Client: My starting design is a 63-residue minibinder: DLFREEQERFIDIAEELLEELPGPPRERRRARVILDYARRNAGSPRGDLALKAAYAILYELAD
Its target is a Rieske domain-containing protein from unclassified Flavobacteriales: MKKKITIILFIISVMLSCERDNNQFPQVNVNINIYTNNPEFFSVNTPGGWIYLNGGVGGILLYRKTFDEFIAYDRASPFNPIDDCKTEVNKDNIIISDPCSESLFLITDGSVIQGPATYGLYRYNTYFDGQNLSIYN
How does the binder sit?

Consultant: It docks through helices 2 and 3. On helix 2, Arg26 forms a salt bridge with target Glu102, while Val33, Ile34 and Tyr37 rest against target Gln114, Ile95 and Ile113, respectively. On helix 3, Arg46 lies against target Leu106 and pairs with Asp109. Binder Leu49 covers target Ile94, Leu106 and Thr108, and binder Ala53 meets target Asp92, Ile94 and Ile95. All structures and effects on binding here are computed predictions, not measurements.

Client: Would the p.Leu49Ala variant be preferred over this parent for engaging the target?

Consultant: No; neither is predicted to bind better, so the parent stays. Alanine at this helix 3 position keeps target Leu106 but no longer reaches Ile94 or Thr108. Binder Tyr37 gains a hydrogen bond to target Ser111, which may offset the lost packing.

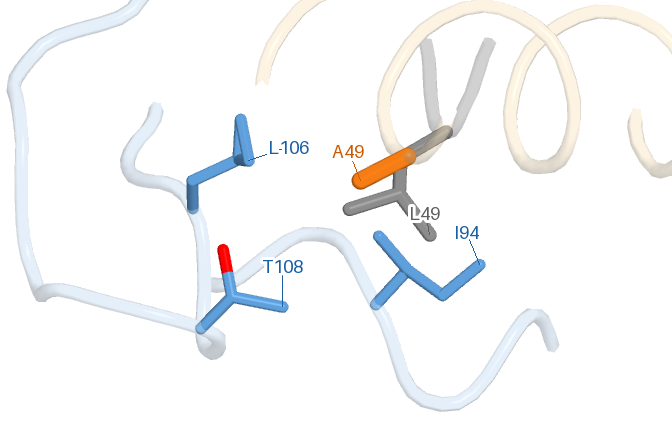
The p.Leu49Ala site, with the old side chain gray, the new one orange, and target Ile94, Leu106 and Thr108 blue. Throughout, dashed lines are the polar contacts of just the one model drawn; the text counts only contacts that most of the models share.

Client: What does p.Leu49Met do to affinity?

Consultant: It raises predicted affinity, and this variant becomes the parent. Methionine retains target Ile94 and Thr108 while easing away from Leu106. Binder Tyr37 again bonds to target Ser111, and binder Glu60 gains a salt bridge with target Lys91. A long, flexible side chain may let these polar contacts form while preserving packing that alanine gives up.

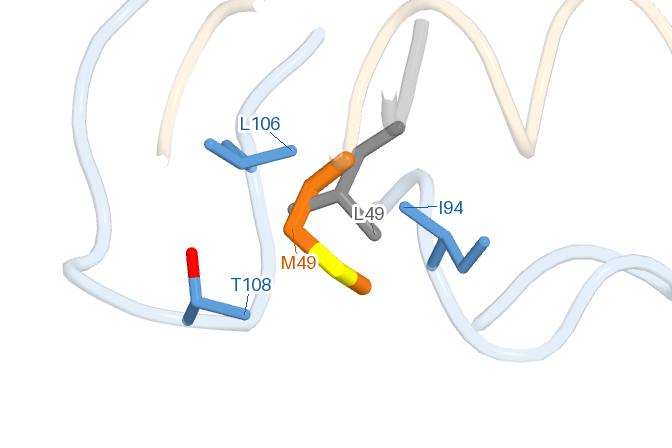
The p.Leu49Met mutation beside target Ile94, Leu106 and Thr108.

Client: What consequence do p.Ile34Ala, p.Tyr37Arg, p.Arg46Asn and p.Glu60Asn together have for binding?

Consultant: Predicted binding becomes far weaker, so the parent is kept. The variant cannot be placed reliably on the target. Helix 2 gives up the side chains that meet target Ile95, Ser111 and Ile113, and helix 3 loses the charges that pair with Asp109 and Lys91. No single mutation can be blamed from this variant.

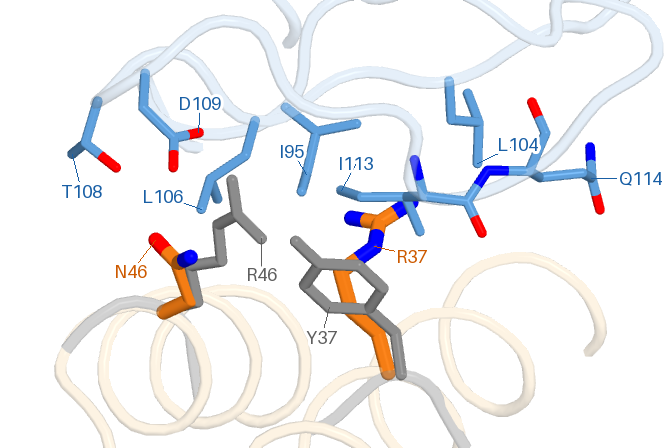
The p.Arg46Asn and p.Tyr37Arg mutations laid onto the parent's pose, with target Ile95, Leu106, Asp109 and Ile113 among the residues drawn.

Client: Would p.Arg26Val be preferred over the parent?

Consultant: No, the parent is expected to bind better. Arginine reaches from helix 2 to target Glu102, whereas the short, uncharged valine finds no lasting contact. Losing the salt bridge is the likely cost.

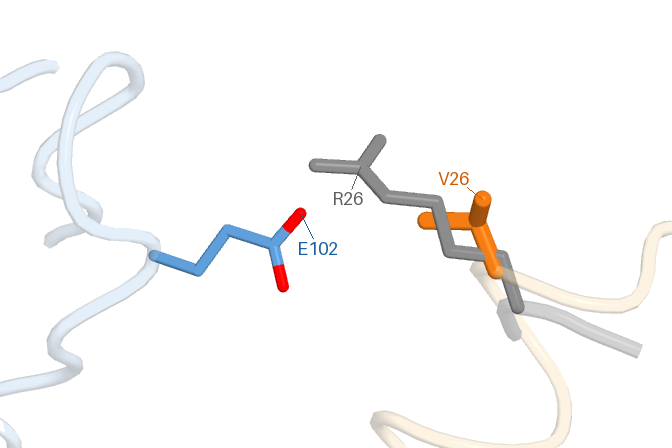
The p.Arg26Val mutation with target Glu102.

Client: What does p.Arg46Pro do to affinity?

Consultant: It sharply reduces predicted affinity, leaving no dependable bound arrangement. The parent's arginine offers a hydrocarbon stem to target Leu106 and a positive tip to Asp109. Proline has neither that reach nor that charge, and it may also distort helix 3.

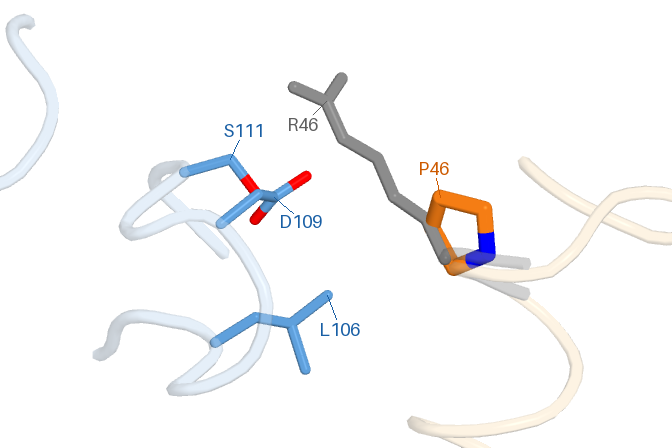
The p.Arg46Pro mutation near target Leu106, Asp109 and Ser111.

Client: What consequence does p.Arg26Phe have for binding?

Consultant: Modelled binding becomes far weaker, and the binder's placement is uncertain. Like valine, phenylalanine cannot form the salt bridge with target Glu102. The larger penalty suggests that a bulky, rigid ring is also hard to accommodate here. The parent keeps Arg26.

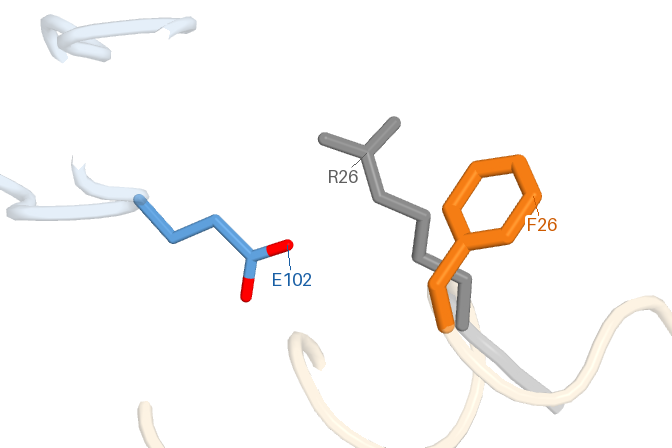
The p.Arg26Phe mutation with target Glu102.

Client: Would p.Glu60Asp engage the target better than the parent?

Consultant: Yes, it is predicted to bind better and is carried forward. This helix 3 residue keeps its salt bridge with target Lys91 and now also nestles against that lysine. Aspartate carries the same charge on a side chain one carbon shorter, which may suit the spacing better.

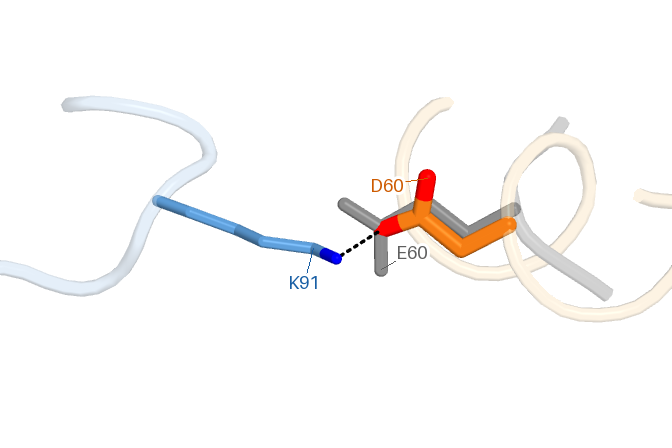
The p.Glu60Asp mutation beside target Lys91.

Client: How does p.Val33Ala affect affinity?

Consultant: It leaves computed affinity about the same, so valine stays. Alanine still meets target Gln114 from helix 2, suggesting that valine's extra bulk is dispensable. Elsewhere, binder Tyr37 picks up target Val112, while binder Asp60 loses its close packing against target Lys91.

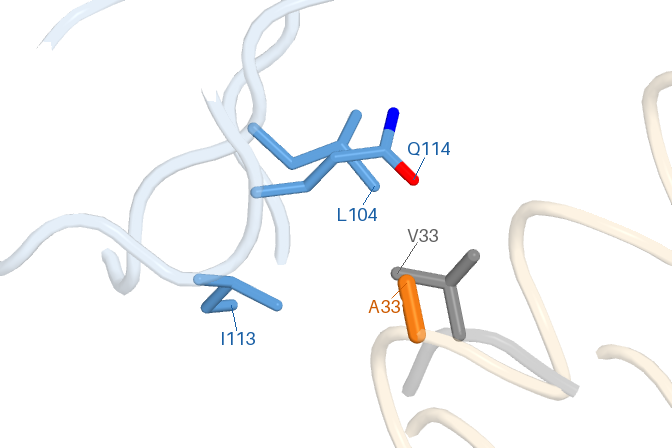
The p.Val33Ala mutation with target Leu104, Ile113 and Gln114.

Client: What happens to binding with p.Ile34Lys?

Consultant: It is predicted to become far weaker, and no convincing complex emerges. The parent's isoleucine makes a hydrophobic contact from helix 2 to target Ile95. Lysine would bring a charge onto that nonpolar surface, where shedding its surrounding water is probably costly.

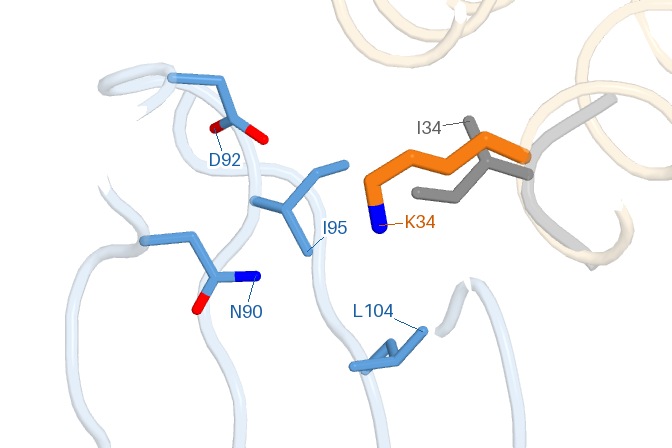
The p.Ile34Lys variant laid onto the parent's pose, with target Asn90, Asp92, Ile95 and Leu104.

Client: Would p.Ala56Ser be preferred over the parent?

Consultant: No; their predicted binding is similar, and the parent stands. Alanine on helix 3 only grazes target Asp92, while serine makes fuller contact. Binder Ala53 also settles against Asp92, but binder Met49 loses a contact with target Leu106 that comes and goes between models. Position 56 seems to accept either small side chain.

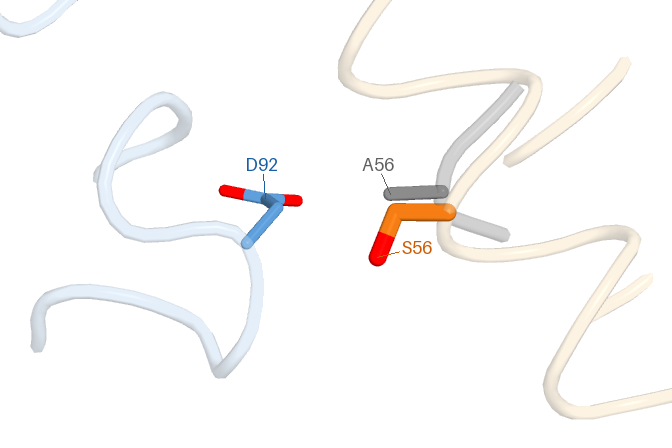
The p.Ala56Ser mutation beside target Asp92.

Client: What does p.Ile34Leu do to affinity?

Consultant: It greatly reduces predicted affinity, so isoleucine stays. Leucine still touches target Ile95 and adds Ile113. Target Ser111 now takes a hydrogen bond from binder Arg46 and loses the one with Tyr37, and binder Asp60 sits less snugly against target Lys91. These contacts do not readily explain so large a drop. Moving the side chain's branch point may shift how the helices seat.

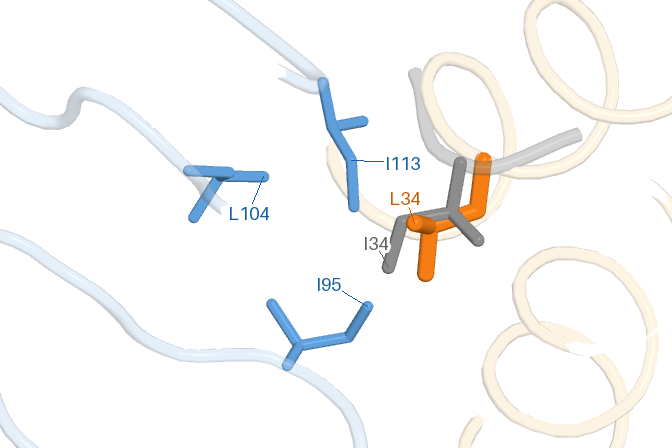
The p.Ile34Leu mutation with target Ile95, Leu104 and Ile113.

Client: What consequence does p.Ala53Ser have?

Consultant: Computed binding becomes far weaker, with no trustworthy docking position. The parent's alanine tucks its methyl group from helix 3 against target Ile94 and Ile95. Serine adds a hydroxyl that probably lacks room or a suitable hydrogen-bond partner there, so alanine remains.

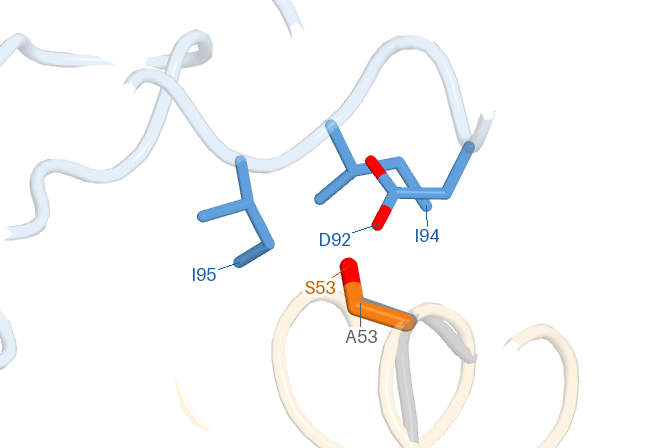
The p.Ala53Ser variant laid onto the parent's pose, with target Asp92, Ile94 and Ile95.

Client: Would p.Arg46Lys be favored over the parent?

Consultant: No, the parent is predicted to bind better. Lysine preserves both the contact with target Leu106 and the salt bridge with Asp109. Binder Met49 loses Leu106, but that also happens without penalty with p.Ala56Ser, so the contacts leave the result unexplained. Arginine's broad, flat charged group may simply pair better with the aspartate.

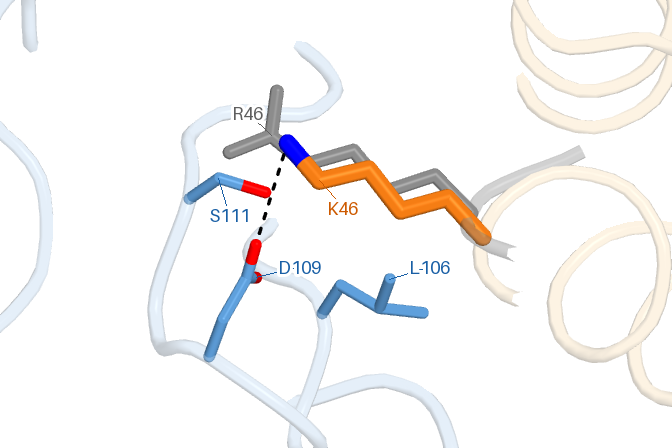
The p.Arg46Lys mutation near target Leu106, Asp109 and Ser111.

Client: What does p.Pro45Glu do to affinity?

Consultant: It raises modelled affinity, making this variant the parent. Proline, early in helix 3, has no persistent target contact, whereas glutamate forms a salt bridge with target Lys65. That added charge pair probably accounts for the gain, which comes even though binder Asp60 loosens its packing on target Lys91 and keeps only the salt bridge.

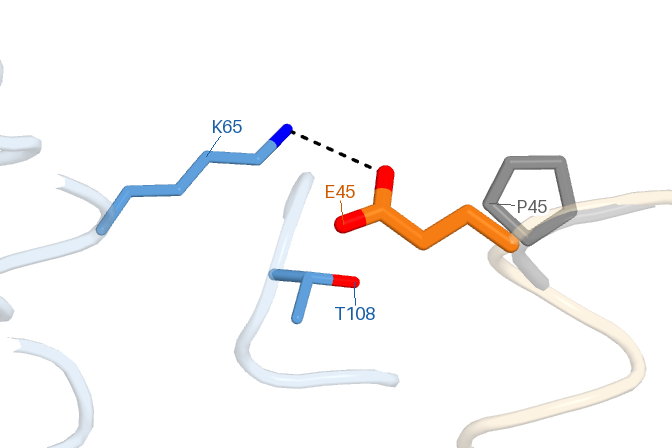
The p.Pro45Glu mutation with target Lys65 and Thr108.

Client: What consequence does p.Asp12Arg have for binding?

Consultant: Essentially none is predicted, and the parent is unchanged. Position 12 lies on helix 1, away from the interface, and neither side chain engages the target. That distance probably explains why reversing the charge matters so little.

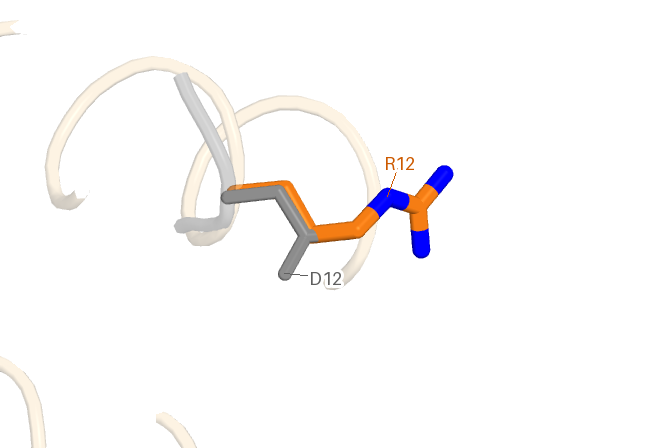
The p.Asp12Arg mutation, with no target residue close enough to be drawn.

Client: Would a variant combining p.Arg26Lys, p.Arg30Glu, p.Val33Ala and p.Ala56Ser be preferred over the parent?

Consultant: Yes, it is expected to bind better, and all four mutations are kept. Their own contacts change little. On helix 2, Arg26 only brushes target Glu102 in this parent, as does the new lysine. Glu30 takes over arginine's contact with target Leu104, and Ala33 stays against target Gln114. On helix 3, Ser56 skims target Asp92 as alanine does.

The new contacts arise nearby. Binder Arg29 forms a salt bridge with target Glu102, binder Tyr37 adds target Val112, and binder Arg40 donates a hydrogen bond to the backbone of target Ile113. Helix 2 may therefore seat better. The mutations at 33 and 56 are each about neutral alone in an earlier parent, but those at 26 and 30 are never isolated, so the credit belongs to the combination.

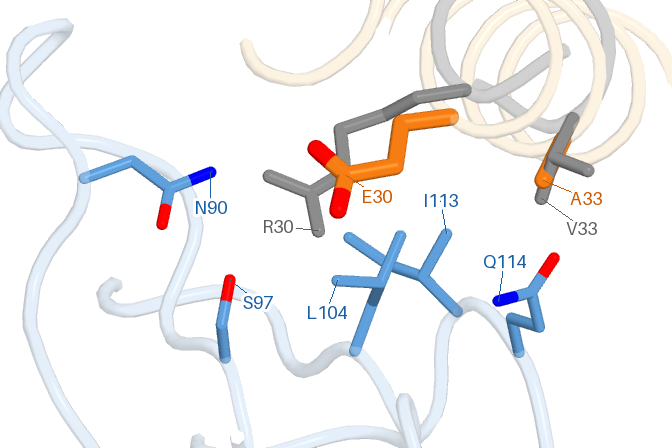
The p.Arg30Glu and p.Val33Ala mutations with target Asn90, Ser97, Leu104, Ile113 and Gln114.

Client: Which design is best overall?

Consultant: That combined variant, which also inherits p.Leu49Met, p.Glu60Asp and p.Pro45Glu. It is predicted to bind far better than the starting design, and its interface is modelled with confidence.
Its sequence is: DLFREEQERFIDIAEELLEELPGPPKERREARAILDYARRNAGSERGDMALKAAYSILYDLAD

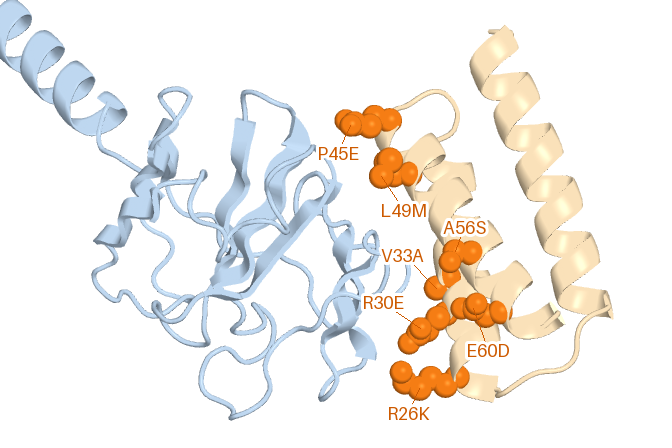
The whole final complex, with the target pale blue, the binder pale orange, and side chains that differ from the start as orange spheres.

Client: What does this target want from a binder?

Consultant: The predictions favor a closely fitted hydrophobic center over target Ile94 and Ile95, with isoleucine at binder position 34, alanine at 53 and methionine at 49. Beside it, binder Tyr37 offers a ring and a hydroxyl to the target stretch from Ser111 to Ile113, though it is never mutated alone.

Around that center, they favor complementary charges: binder Arg46 for target Asp109, Glu45 for target Lys65, Asp60 for target Lys91, and a positive helix 2 residue for target Glu102, ultimately Arg29. Small side chains suffice at binder positions 33 and 56.

They argue against lysine at 34, serine at 53, proline at 46, and valine or phenylalanine at 26. Even conservative swaps need care, since lysine at 46 weakens predicted binding and leucine at 34 weakens it greatly, although both keep their original target partners.